# Editing a minibinder against a Eubacterium rectale domain of unknown function

The target, a domain of unknown function from E. rectale: MTFEKLEKNLMDVVLEEQAKLGFRREKIRLYYPLSTLNHLLGTQDTAEQMEVTLAGQPESMTIKLGKLAVSRKGDRFCLCIPEEGSTYVHEHFAEKGFIYELIRLIGQHDCKMEDIRQLFLRYSENIYVEEMRGEDFDVMIRFPEEMGDPYCYCFRDEGCHVIYHRFLLEDYADLMKA

The starting 68-residue minibinder: KRYKVTSKNLNKGHLIVKGGNDPDIQAVYAIEDEDKVIIYVKIKGKMYEVEIPKDDLPDEITIYVDVN

This is the structural model for those sequences.
Amino acid sequence: MTFEKLEKNLMDVVLEEQAKLGFRREKIRLYYPLSTLNHLLGTQDTAEQMEVTLAGQPESMTIKLGKLAVSRKGDRFCLCIPEEGSTYVHEHFAEKGFIYELIRLIGQHDCKMEDIRQLFLRYSENIYVEEMRGEDFDVMIRFPEEMGDPYCYCFRDEGCHVIYHRFLLEDYADLMKA
Amino acid sequence: KRYKVTSKNLNKGHLIVKGGNDPDIQAVYAIEDEDKVIIYVKIKGKMYEVEIPKDDLPDEITIYVDVN
């Protein structure tokens, strides 16, 4: 059990929100089902055990994000990142990296799927592209496992804009089984 | 002018928003906050917000944004 994957995911979600809406000096609430937290932490905790696990958040994480306030309703957890954590993400990661560039690109008026594909290729010589069948997305793109990127990036080109959603690999796998 | 977007719930609390083919709509986002979902719609360079209580959010819903 380690907090490294949860920490990365928290920062990625905060960065994406900041790229979408701009930086605001405020706390941010993020919502996770128990199964997602177990996956990120490498645990098989019950909801009650997960409360104890999250109370043990390490100083290596809280020195960056601040002390996370944790609340739960059933099997669904809210992790509240204080304003010093959102400030940390902005100061260290804003305006750089794949997630920021992706959100900026998608927000452009004339964004095409080829532009998005080329953005992935700027970060990796190899990418996996999977055609999706369904009414919500046309394509999933992800980086190779050696990149350490844990996401599946799903898109649908609606002509005037591109629908985008990012899933953790396990959430994407569950979506595709349904 | 009244704009139309559609919100749809996916598995495990994932939420997407679709803007359709309106050329004035540049981006659509959904963000969960406390007991509500906030739908952001970027229209002609300006960002608009619509708040929807989570308890009132069906699996799929049409949301209207009025721009004066």

The target site includes a strand surface around His165 and Phe167, flanked by acidic residues (Glu135, Asp136, Asp171, Asp174) and a loop running from Glu158 to His161. Target Leu21, Arg29 and Tyr31 form a further patch. All structures and effects here come from computational prediction at the interface, not from measurement. Each step edits the baseline, the best design so far, and only an improvement replaces it.

## Step 1: L15I/Q26N

Grafting L15I/Q26N onto the starting design improves its predicted grip. On binder strand 3, Gln26 only grazes the target, whereas the shorter Asn26 hydrogen-bonds to target His109. Binder Asn21 also gains a hydrogen bond to the target's Cys160 backbone. Position 15, on strand 2, just brushes target His165 with either side chain. The edits' contributions cannot be separated, and both enter the baseline.

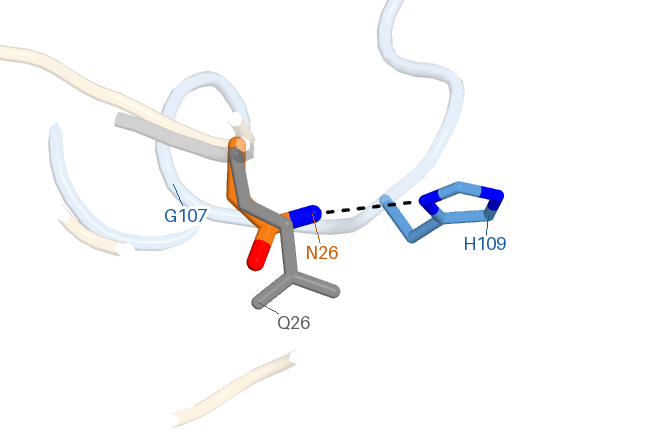
Q26N near target Gly107 and His109, with the old side chain gray, the new one orange and target residues blue. Each close-up shows one of several predicted models, with close polar atoms joined by dashes; the description keeps to bonds found in a majority of the models.

## Step 2: I15L/E34H

With I15L/E34H applied, predicted binding is reduced. In a binder loop, His34 replaces Glu34's salt bridge to target Arg29 with a hydrogen bond, keeping the backbone bond to target Tyr31. Restoring Leu15 changes no evident contact, although leucine generally suits strands less well than β-branched isoleucine. Either edit could be responsible.

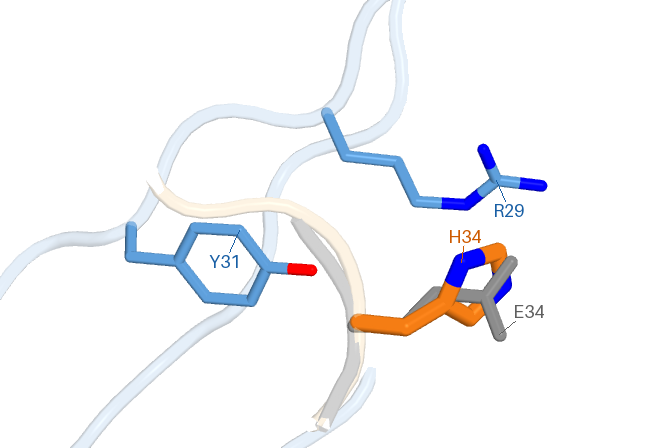
E34H beside target Arg29 and Tyr31.

## Step 3: N21R/Y29H

N21R/Y29H may make the binder less potent than the baseline, according to the prediction. Binder Arg21 reaches the backbone of target Glu158 and lies against that residue, giving up Asn21's bond to Cys160. On strand 3, His29 rests on target Lys20 as Tyr29 does, but with a smaller ring. These exchanges do not clearly explain the decline.

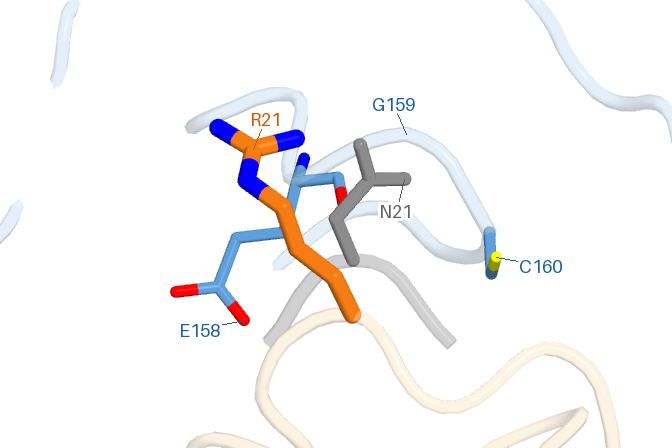
N21R beside target Glu158, Gly159 and Cys160.

## Step 4: K18Y/G20L

Adding K18Y/G20L loosens the modelled grip. On binder strand 2, Lys18 forms a salt bridge with target Asp136 and a hydrogen bond to the Glu135 backbone. Uncharged Tyr18 makes neither, leaning on target Arg156 and Ile163. Binder Leu20 shifts its backbone bond from target Glu158 to His161. Farther away, binder Lys12 and His14 lose their links to target Asp171, suggesting a wider disturbance.

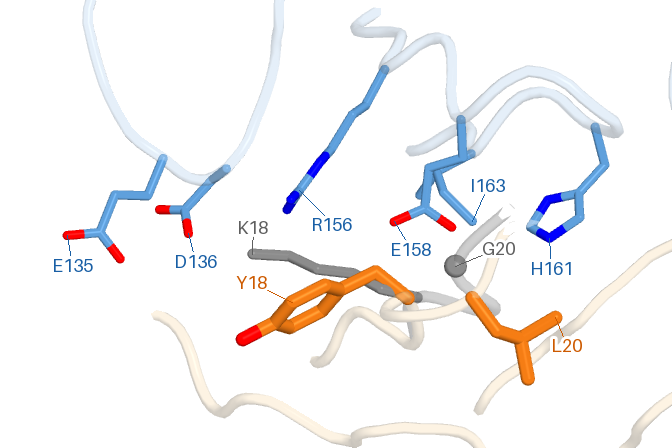
K18Y/G20L among target Glu135, Asp136, Arg156, Glu158, His161 and Ile163.

## Step 5: G13R/I25V

With G13R/I25V in place, binding is expected to weaken. Binder Arg13, on strand 2, gains a salt bridge to target Asp171, but neighboring Lys12 loses its bridges to both Asp171 and Asp174. Binder Leu10 also leaves target Phe167, while loop position 25 stays marginal. The added charge appears to displace existing interactions.

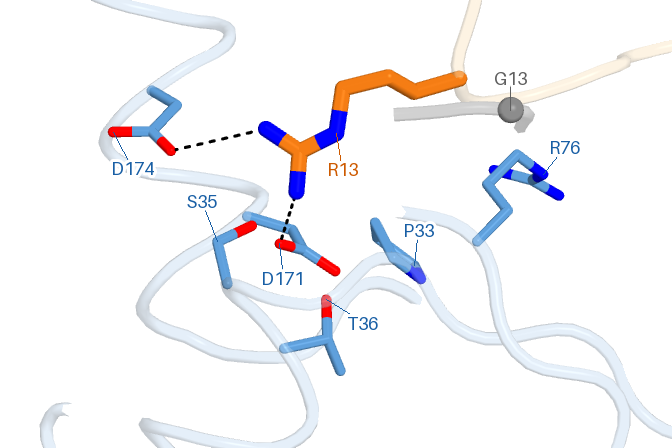
G13R near target Arg76, Asp171 and Asp174.

## Step 6: H14R/I16G

H14R/I16G leaves the binder far less potent in the prediction. On binder strand 2, His14 hydrogen-bonds to target His165 and Asp171 and sits against Phe167, while Ile16 covers target Asp136, Phe137 and His165. Arg14 scarcely reaches His165, and Gly16 makes no lasting contact. Nearby interactions lapse too, so this pair probably forms the interface's core.

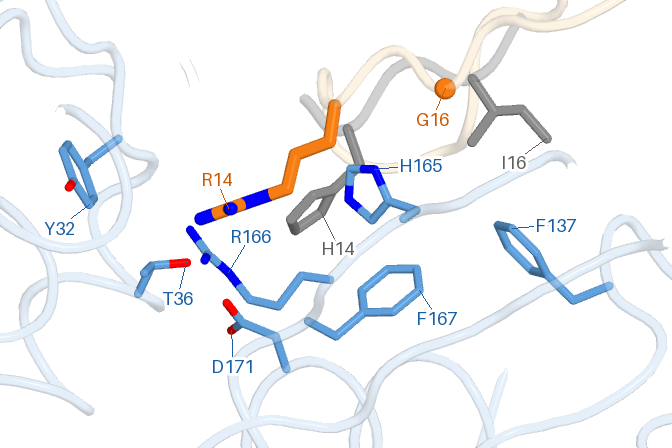
H14R/I16G facing target Phe137, His165, Phe167 and Asp171.

## Step 7: P23E/M47F

Grafting on P23E/M47F leaves the predicted grip essentially unchanged. Binder loop residue Glu23 preserves proline's contact with target Cys160 and adds a backbone bond to His109. On strand 5, Phe47 settles against target Leu21, whereas Met47 only skims Lys20. The extra contacts bring no clear benefit, and the baseline stays.

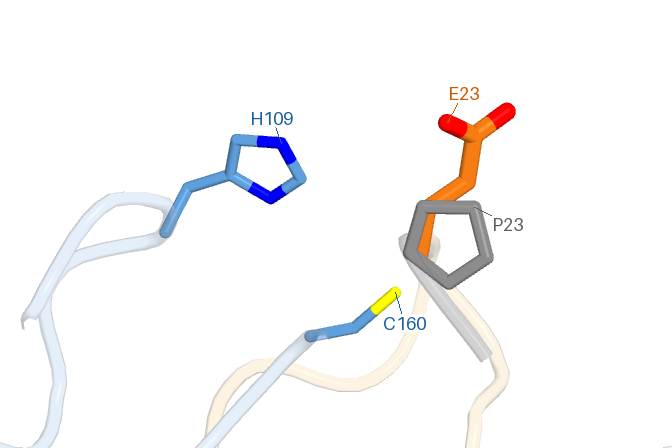
P23E near target His109 and Cys160.

## Step 8: N26V/E34S

With N26V/E34S applied, predicted binding is roughly maintained. Binder Val26 trades the hydrogen bond to target His109 for nonpolar contact with Gly107 and Gln108. Binder Ser34 loses target Arg29 but retains the backbone bond to Tyr31. Neither polar side-chain interaction seems essential, so the lost salt bridge alone is unlikely to explain step 2.

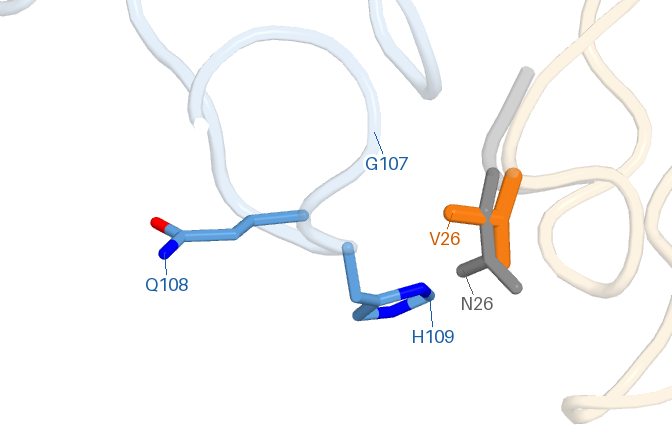
N26V beside target Gly107, Gln108 and His109.

## Step 9: K18R/N21G

K18R/N21G is predicted to make the binder more potent. Binder Arg18 keeps lysine's interactions with target Glu135 and Asp136, though it approaches the like-charged Arg156. Binder Gly21 gives up the bond to target Cys160, and both it and Asp22 now form backbone bonds to His161. Glycine's flexibility may let the loop fit more closely, but neither edit is tested alone. Both join the baseline.

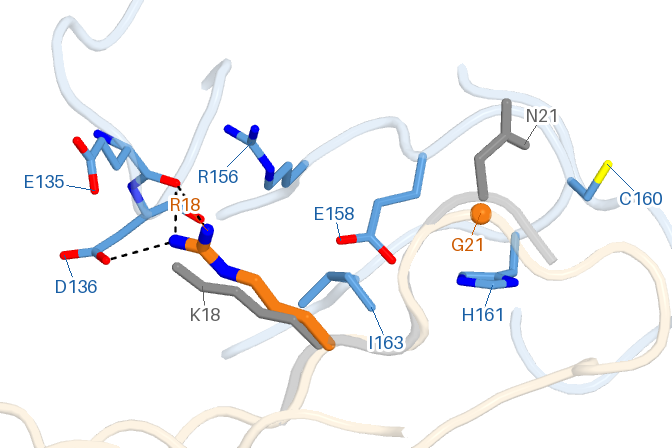
K18R/N21G near target Glu135, Asp136, Arg156, Cys160 and His161.

## Step 10: D33E/P58G

Introducing D33E/P58G leaves the modelled grip about the same. On binder strand 3, the longer Glu33 loses Asp33's salt bridge to target Arg29, and neighboring Glu34 lets go of Arg29 too. A new bridge between binder Asp35 and target Lys73 may compensate. Loop position 58 stays clear of the target, and neither edit is kept.

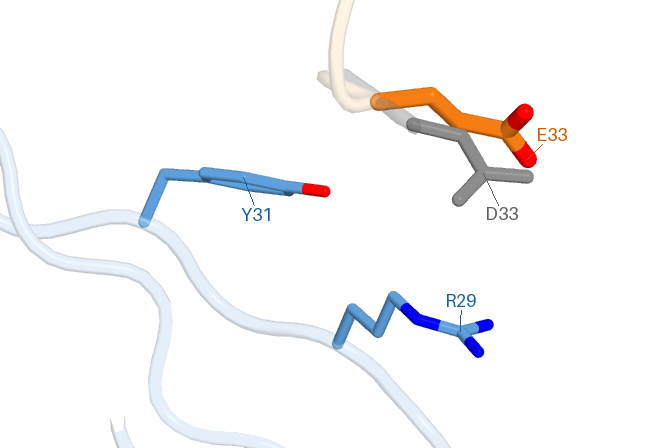
D33E near target Arg29 and Tyr31.

## Step 11: G19T/D33E

With G19T/D33E applied, computed binding declines. Binder Thr19 adds a hydrogen bond to target Glu158 and presses against His161, but binder Gly21 and Asp22 lose their backbone bonds to His161. Glu33 again misses target Arg29. Since D33E is tolerated in step 10, crowding of the loop by threonine is the likelier cause.

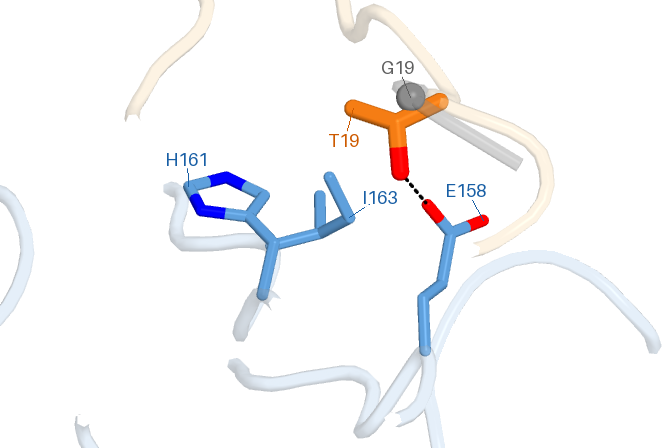
G19T beside target Glu158, His161 and Ile163.

## Step 12: G19T/G20E

G19T/G20E lowers the binder's expected potency. Binder Thr19 hydrogen-bonds to target Glu158 and His161, yet the backbone bonds from Gly21 and Asp22 again disappear. Binder Glu20 loses glycine's backbone bond to target Glu158, whose negative charge may also repel it. New side-chain bonds seem a poor substitute for the loop's backbone fit.

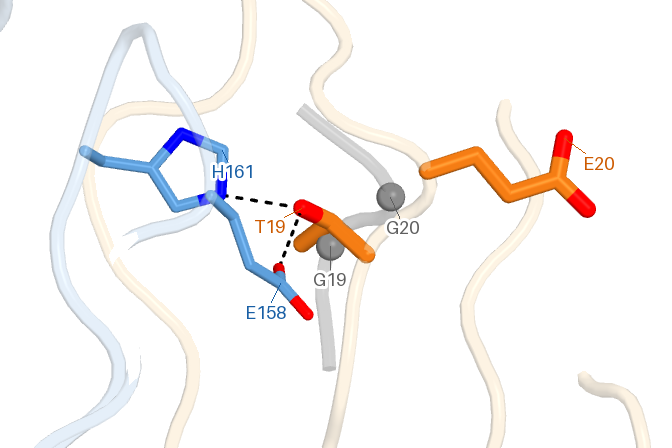
G19T/G20E near target Glu158 and His161.

## Step 13: K12R/G19R

Grafting on K12R/G19R greatly loosens the predicted grip. Binder Arg12 preserves the salt bridges to target Asp171 and Asp174. Binder Arg19, however, lies against target His161, and positions 19 through 22 all lose their backbone bonds to the target. This pattern points to bulk at position 19, although Arg12 may contribute.

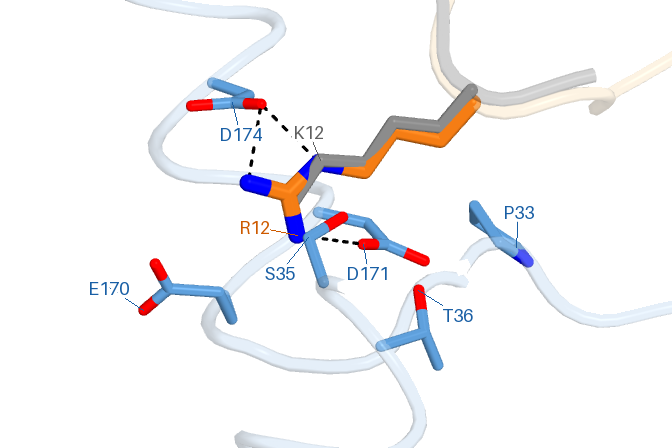
K12R near target Glu170, Asp171 and Asp174.

## Step 14: K12V/K54I

With K12V/K54I in place, predicted binding falls. Binder Val12 nestles against target Phe167, Asp174 and Leu175 but cannot form salt bridges, and binder His14 loses its bond to target Asp171. In another loop, Ile54 removes a positive charge near target Arg76 and makes no stable contact. The lost charge pairing at position 12 plausibly outweighs that relief.

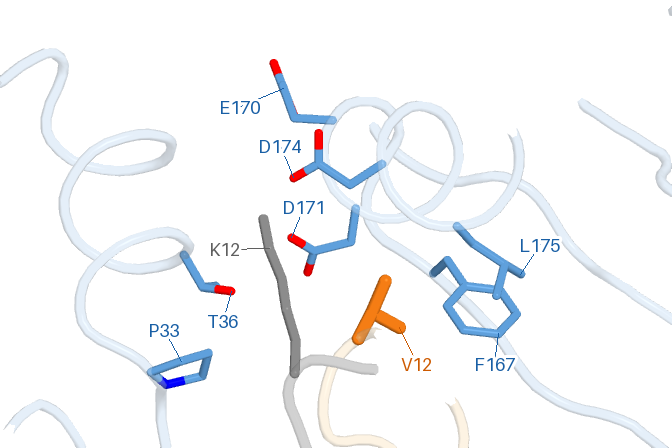
K12V near target Phe167, Asp171, Asp174 and Leu175.

## Step 15: K8R/R18E

K8R/R18E is expected to leave the binder much less potent. On binder strand 1, Arg8 keeps the salt bridge to target Asp136 but nears the positive Arg156. Binder Glu18 pairs with target Arg156, yet abandons Glu135 and Asp136 and approaches the negative Glu158. The bonds from binder Gly21 and Asp22 to target His161 also vanish. Reversing the charge in such acidic surroundings is probably costly.

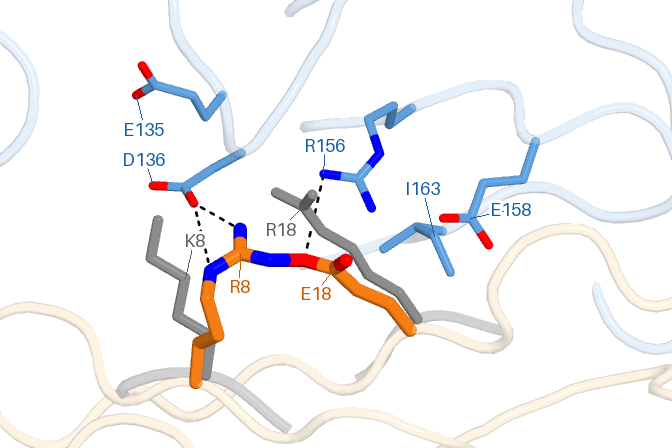
K8R/R18E among target Glu135, Asp136, Arg156 and Glu158.

## The final design and what the target favors

The best design, from step 9, carries L15I/K18R/N21G/Q26N and has far better predicted binding than the start: KRYKVTSKNLNKGHIIVRGGGDPDINAVYAIEDEDKVIIYVKIKGKMYEVEIPKDDLPDEITIYVDVN

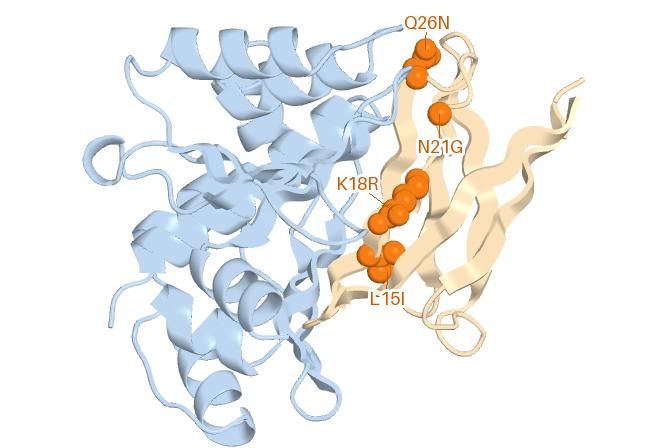
The final complex, with the target pale blue, the binder pale orange and side chains differing from the start as orange spheres.

Because the edits come in pairs, single-position preferences are inferences. The predictions favor a core of binder His14 and hydrophobic Ile16, supported by Leu10, against target Phe137, His165 and Phe167. Around it they favor positive side chains: Lys12 for target Asp171 and Asp174, and Lys8 and Arg18 for Asp136. They also favor glycines at binder positions 19 to 21, whose backbone bonds to target Glu158 and His161. Binder positions 23, 26, 33 and 47 appear more tolerant, and position 34 accepts serine.

The predictions disfavor stripping the core, removing the positive charge at binder position 12 or 18, adding a competing arginine at 13, and placing side chains in the glycine loop, even when they make new contacts.